# Fitting an antibody to a bacterial HMA domain

A surface of acidic side chains, threonines and alanines poses an awkward chemical problem. It offers little hydrophobic bulk to bury, and its polar groups need new partners when a binder displaces their water. Our target, a bacterial HMA domain-containing protein, presents such a surface along its helices and neighboring loops.

Target sequence: MADQKVTLKVENMSCGHCSGMVQRTLEGIDGLKDISVDLEGKKAVFSADPSLAQTAADAVTDAGYPASVA

Starting antibody Fv: VH: EVQLVESGGGLVQPGGSLRLSCAASGFDVKYSSIHWVRQAPGKGLEWVAGIFDVLGDLYYADSVKGRFTISADTSKNTAYLQMNSLRAEDTAVYYCARFLGNEYRPQYYWGQGTLVTVSS VL: DIQMTQSPSSLSASVGDRVTITCRASQFVESIFLAWYQQKPGKAPKLLIYGASYLQSGVPSRFSGSGSGTDFTLTISSLQPEDFATYYCQQRESYPYTFGQGTKVEIK

Antibody residues carry H: for the heavy chain or L: for the light chain, and target residues have no prefix. Numbering is sequential along each chain. All structures and shifts in binding here are computed, and none has been checked by experiment.

Each mutant is built on the current lead, initially the starting design, and compared with it.

## H:S32D + H:S33R + H:L100V + L:I32V

Problem: What do two new charges in CDR-H1 and two smaller hydrophobic residues do?

Solution: Predicted binding is sharply reduced, and the mutant cannot be placed reliably. In the current lead, H:Ser33 hydrogen-bonds to Asp62, H:Ser32 lies near it, H:Leu100 covers Asp58, Thr61 and Asp62, and L:Ile32 meets Pro66. Crowding or charge repulsion around Asp62 is plausible, though no substitution is isolated.

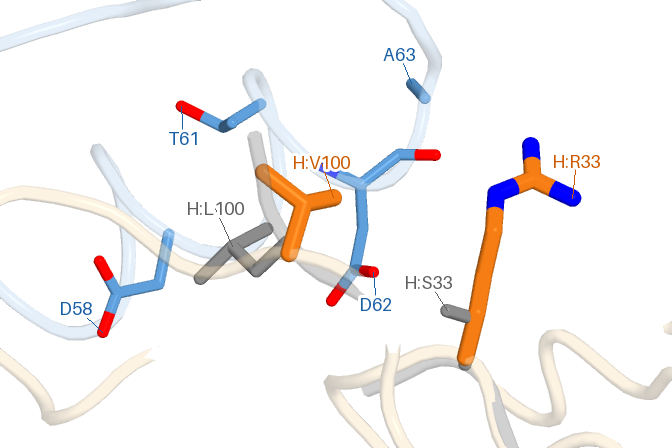
H:S33R + H:L100V overlaid on the earlier pose near Asp58, Thr61 and Asp62, with old side chains gray, new ones orange and target residues blue. Dashes in these pictures mark polar contacts in a single prediction; the text counts only contacts that most of the models share.

## H:G101A + H:P106G

Problem: Does moving a flexible glycine within CDR-H3 matter?

Solution: Predicted binding is essentially unchanged, so the current lead stays. Neither position makes substantial contact. Elsewhere, gains such as a salt bridge from H:Glu103 to Lys9 may offset losses such as the hydrogen bond from H:Gln107 to Asp58.

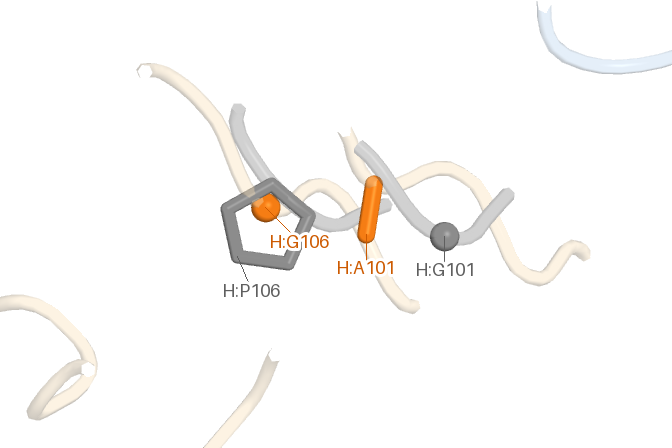
H:G101A + H:P106G, with no target residue close enough to draw.

## H:L55F + H:R98L + H:L100Y + L:F33W

Problem: How do three larger aromatics and one less arginine fare?

Solution: The mutant is far inferior by the score and has no dependable binding geometry. Leucine cannot reproduce the salt bridge from H:Arg98 to Asp62, a likely cost. The larger rings, including one where H:Leu55 rests against Arg24, may also fit poorly.

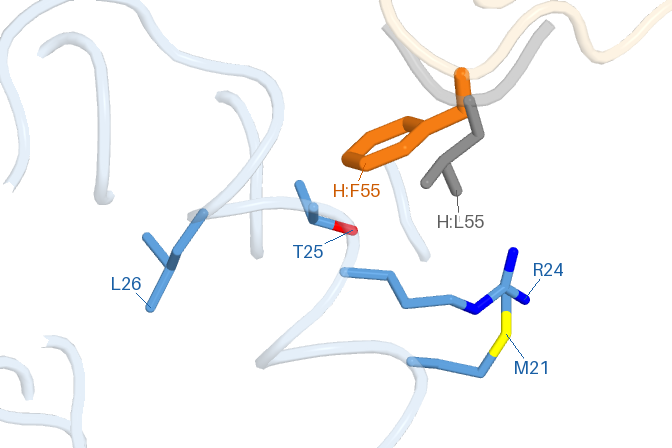
H:L55F overlaid on the earlier pose near Met21, Arg24 and Thr25.

## H:S33I + H:R98G + L:I32R

Problem: What if CDR-H1 gains an isoleucine, CDR-H3 loses an arginine and CDR-L1 gains one?

Solution: This is predicted to destabilize the complex severely, leaving its arrangement uncertain. The side chains of H:Ser33 and H:Arg98 both bond to Asp62, and removing them probably leaves that carboxylate unsatisfied. The light-chain substitution also puts a charge where isoleucine meets Pro66.

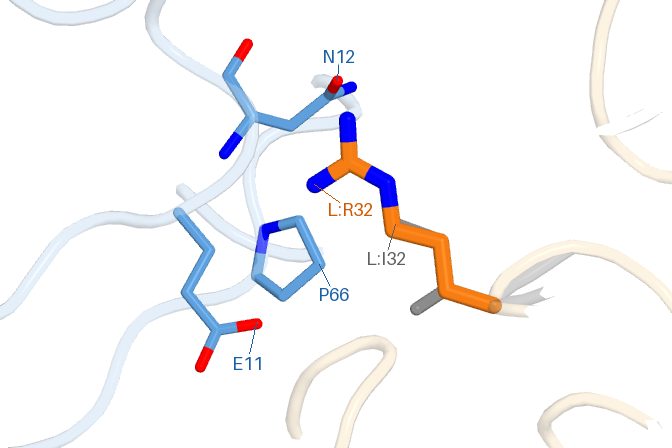
L:I32R overlaid on the earlier pose beside Glu11, Asn12 and Pro66.

## H:Y31H + L:F33L

Problem: What happens when two aromatic side chains shrink?

Solution: Predicted binding is greatly reduced, with no trustworthy placement. H:Tyr31 lies against Ile29 and Thr55 and hydrogen-bonds to the Asp30 backbone, whereas L:Phe33 only grazes Asn12 and Gly64. Histidine's shorter reach is therefore the likelier cause.

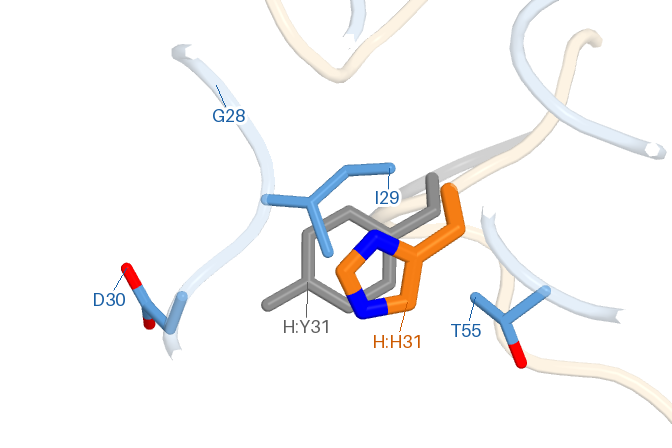
H:Y31H overlaid on the earlier pose near Ile29, Asp30 and Thr55.

## H:Y31F + H:R98Y + H:R105N

Problem: What follows from trimming a tyrosine's hydroxyl and replacing two arginines?

Solution: By the score, the result is far inferior, and its orientation is unresolved. The substitutions remove the groups that bond to the Asp30 backbone, Asp62 and Asp58, respectively. Any of these losses could matter.

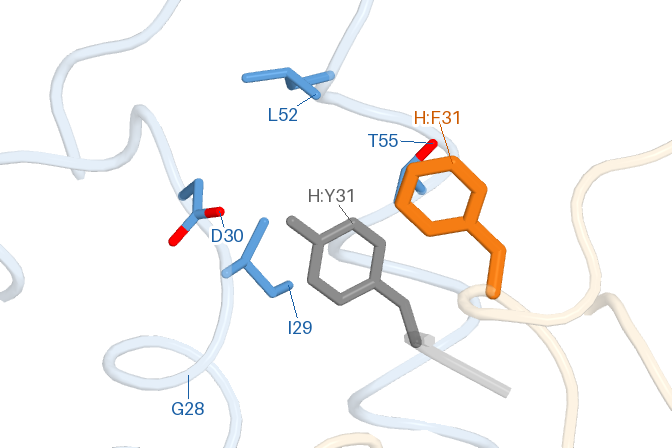
H:Y31F overlaid on the earlier pose near Ile29, Asp30, Leu52 and Thr55.

## H:S33A + H:D57E + L:I32Y

Problem: How do two subtle heavy-chain substitutions combine with a new CDR-L1 tyrosine?

Solution: Predicted binding is improved, and this mutant becomes the current lead. L:Tyr32 keeps the Pro66 contact and reaches Glu11, adding packing and a hydrogen bond that may explain the gain. H:Ala33 loses serine's side-chain bond to Asp62 but nestles against it and keeps the backbone bond, so the hydroxyl appears dispensable. H:Glu57 only brushes Met21.

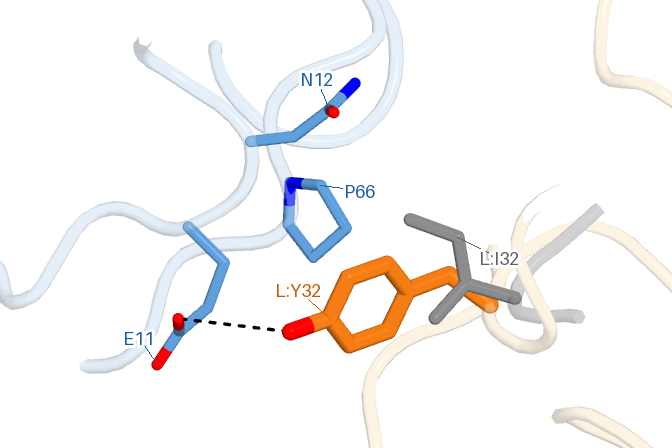
L:I32Y beside Glu11, Asn12 and Pro66.

## H:D28P + H:S32R

Problem: What does a more positive CDR-H1 do?

Solution: The pair is predicted to stabilize the complex and is carried forward. Where serine hardly reaches Asp62, H:Arg32 forms a salt bridge with Asp58 and a hydrogen bond with Thr55, lying against both. That probably outweighs a lost salt bridge between H:Lys30 and Asp30. Neither H:Asp28 nor its proline replacement makes lasting contact.

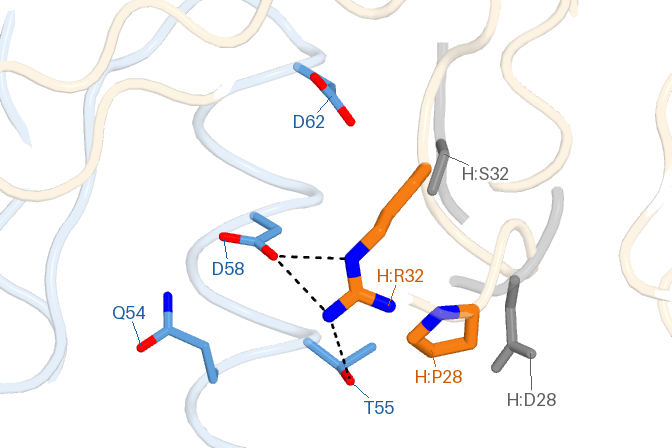
H:S32R + H:D28P with Gln54, Thr55, Asp58 and Asp62.

## H:G101A + H:N102T

Problem: How does CDR-H3 respond to alanine and threonine side by side?

Solution: The mutant is inferior by the score. H:Asn102 hydrogen-bonds to the backbone of Ala67, on a target strand, and threonine trades this for contact with Thr61. H:Ala101 adds little, and H:Gln107 loses its bond to Asp58. The missing hydrogen bonds may account for the decline.

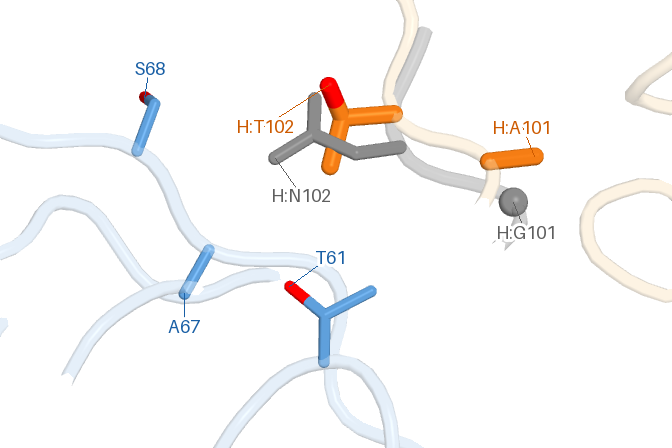
H:G101A + H:N102T near Thr61, Ala67 and Ser68.

## H:L100R + L:F33Y

Problem: What comes of offering the target another arginine and another hydroxyl?

Solution: Predicted binding is strongly reduced. H:Arg100 keeps leucine's contacts and adds a salt bridge to Asp58, while L:Tyr33 hydrogen-bonds to Asn12 and the Gly64 backbone. Although H:Gln107 lets go of Asp58, the contacts do not explain so large a drop. Perhaps Asp58, already paired with H:Arg32 and H:Arg105, is overcrowded with positive charge.

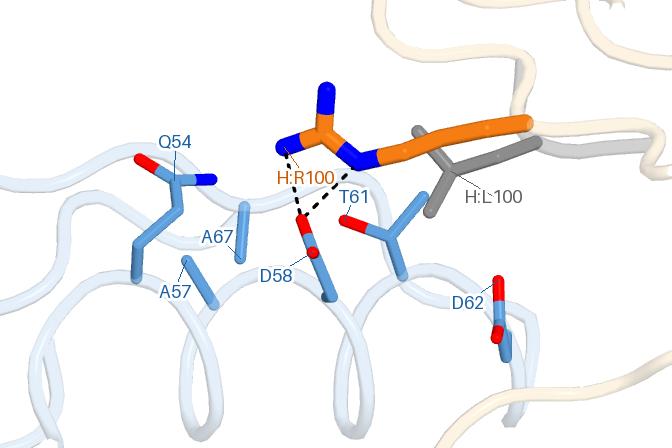
H:L100R near Gln54, Asp58, Thr61 and Asp62.

## H:G101A + H:N102T + H:Q107L

Problem: How does the alanine and threonine pair behave with a leucine further along CDR-H3?

Solution: The combination is predicted to destabilize the complex. Hydrogen bonds to Ala67 and Asp58 disappear, and H:Val54 and H:Leu55 lose their contacts with the helix bearing Arg24 and Thr25. H:Thr102 now leans on Pro66, apparently too little to compensate.

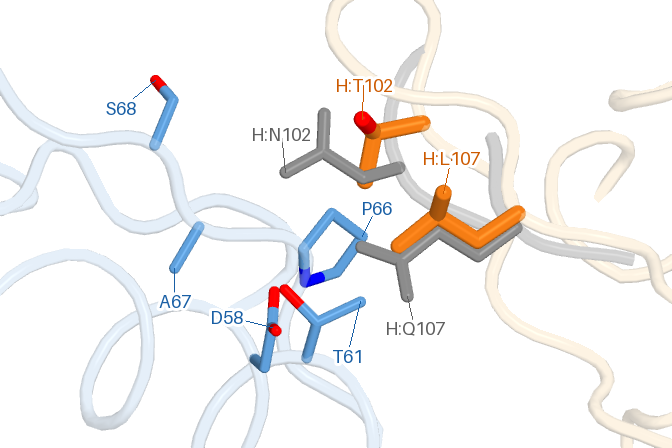
H:N102T + H:Q107L with Asp58, Thr61, Pro66 and Ala67.

## H:A33V + H:Q107S

Problem: What if one side chain by the acidic helix grows while another shrinks?

Solution: This mutant is far inferior by the score. H:Val33 retains alanine's contacts with Asp62, but H:Ser107 no longer reaches Asp58, and CDR-H2 loses contacts with Ala59 and Thr25. Branched valine may nudge neighboring residues out of position, though its effect is not separated from serine's.

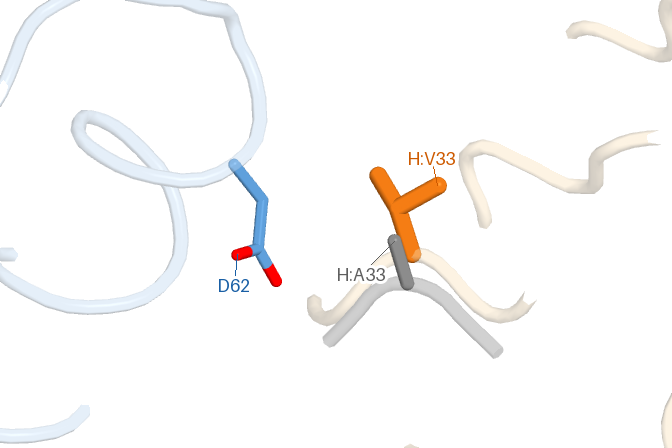
H:A33V beside Asp62.

## H:F52R + H:L100Y + H:N102D

Problem: How do two new charges and a relocated aromatic ring fare?

Solution: Predicted binding is much reduced. H:Arg52 loses phenylalanine's contact with Ala59, H:Tyr100 meets Asp62 instead of Asp58 and Thr61, and H:Asp102 lacks the Ala67 backbone bond. The small nonpolar patch of Ala59 and Ala63 probably suits a phenyl ring better than a charge.

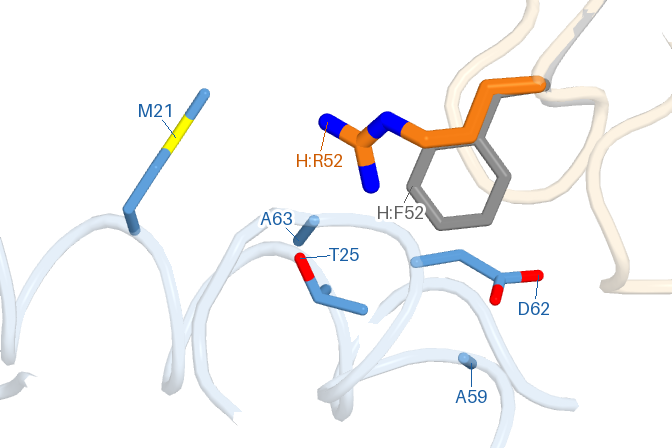
H:F52R near Thr25, Ala59, Asp62 and Ala63.

## H:L100N + H:G101A + H:N102T + L:R92H

Problem: What happens when asparagine and a CDR-L3 histidine join the alanine and threonine pair?

Solution: The mutant is superior by the score and becomes the current lead. Where leucine only rests against the helix, H:Asn100 hydrogen-bonds to Asp62 and the Asp58 backbone while still touching Thr61. H:Thr102 again trades Ala67 for Thr61.

Since H:G101A + H:N102T alone is inferior in the same background, the gain depends on H:L100N, L:R92H or both. Asparagine is the likelier source, because the light-chain position makes no persistent target contact.

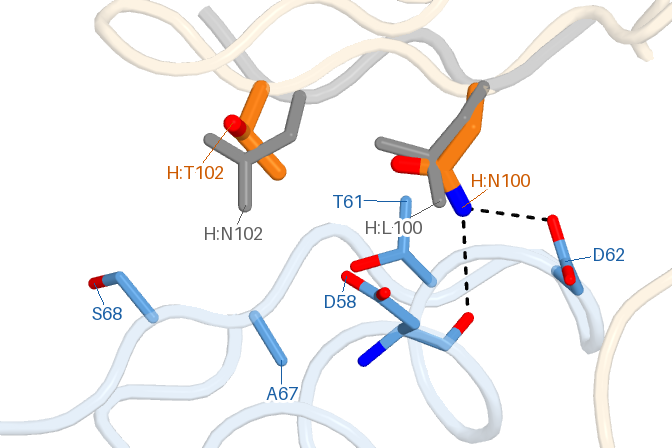
H:L100N + H:N102T with Asp58, Thr61, Asp62 and Ala67.

## H:Y31I + H:V54H + H:L55F

Problem: What does removing a ring from CDR-H1 and adding two to CDR-H2 do?

Solution: It is predicted to destabilize the complex greatly, and no reliable arrangement emerges. Isoleucine cannot make tyrosine's bond to the Asp30 backbone. The new rings may also crowd the helix where H:Val54 meets Thr25 and Gly28 and H:Leu55 meets Arg24.

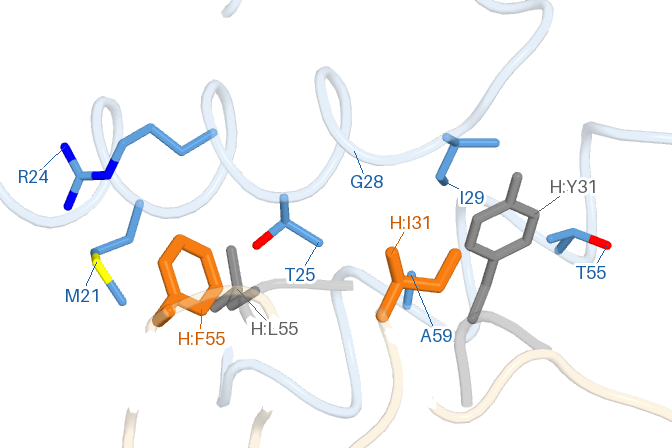
H:Y31I + H:L55F overlaid on the earlier pose near Arg24, Thr25, Ile29 and Thr55.

## The resulting design

The best design overall carries H:D28P + H:S32R + H:S33A + H:D57E + H:L100N + H:G101A + H:N102T + L:I32Y + L:R92H. It is far superior to the start by the score, and its interface is predicted with confidence.

Final sequence: VH: EVQLVESGGGLVQPGGSLRLSCAASGFPVKYRAIHWVRQAPGKGLEWVAGIFDVLGELYYADSVKGRFTISADTSKNTAYLQMNSLRAEDTAVYYCARFNATEYRPQYYWGQGTLVTVSS VL: DIQMTQSPSSLSASVGDRVTITCRASQFVESYFLAWYQQKPGKAPKLLIYGASYLQSGVPSRFSGSGSGTDFTLTISSLQPEDFATYYCQQHESYPYTFGQGTKVEIK

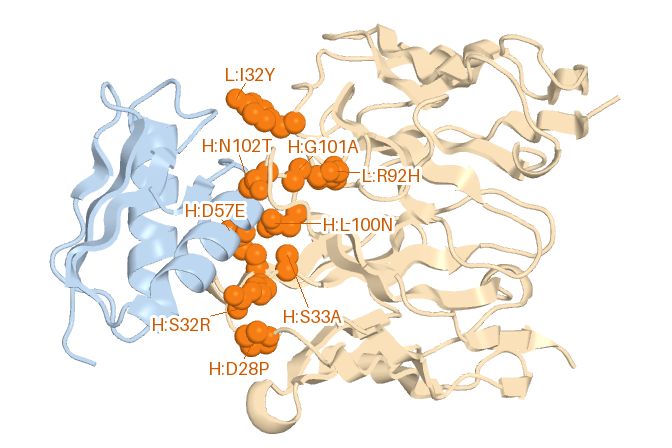
The final complex, with the target pale blue, the antibody pale orange and side chains that differ from the start as orange spheres.

## What this target wants

The predictions favor well-placed polar partners for Asp58 and Asp62. H:Arg32, H:Arg105 and H:Gln107 serve the first, while H:Arg98, the compact amide of H:Asn100 and the backbone of a small H:Ala33 serve the second.

Around this center, they favor aromatics: H:Tyr31 reaching the Asp30 backbone, H:Phe52 over Ala59 and Ala63, and L:Tyr32 against Glu11, Asn12 and Pro66. Modest aliphatic residues, H:Val54 and H:Leu55, cover the neighboring helix.

The cautions are inferences from combined substitutions. Avoid replacing H:Tyr31 or H:Arg98, putting branched or bulky residues in place of H:Ala33, or putting arginine or tyrosine in place of H:Asn100. Even on this acidic surface, an extra salt bridge does not guarantee better predicted binding.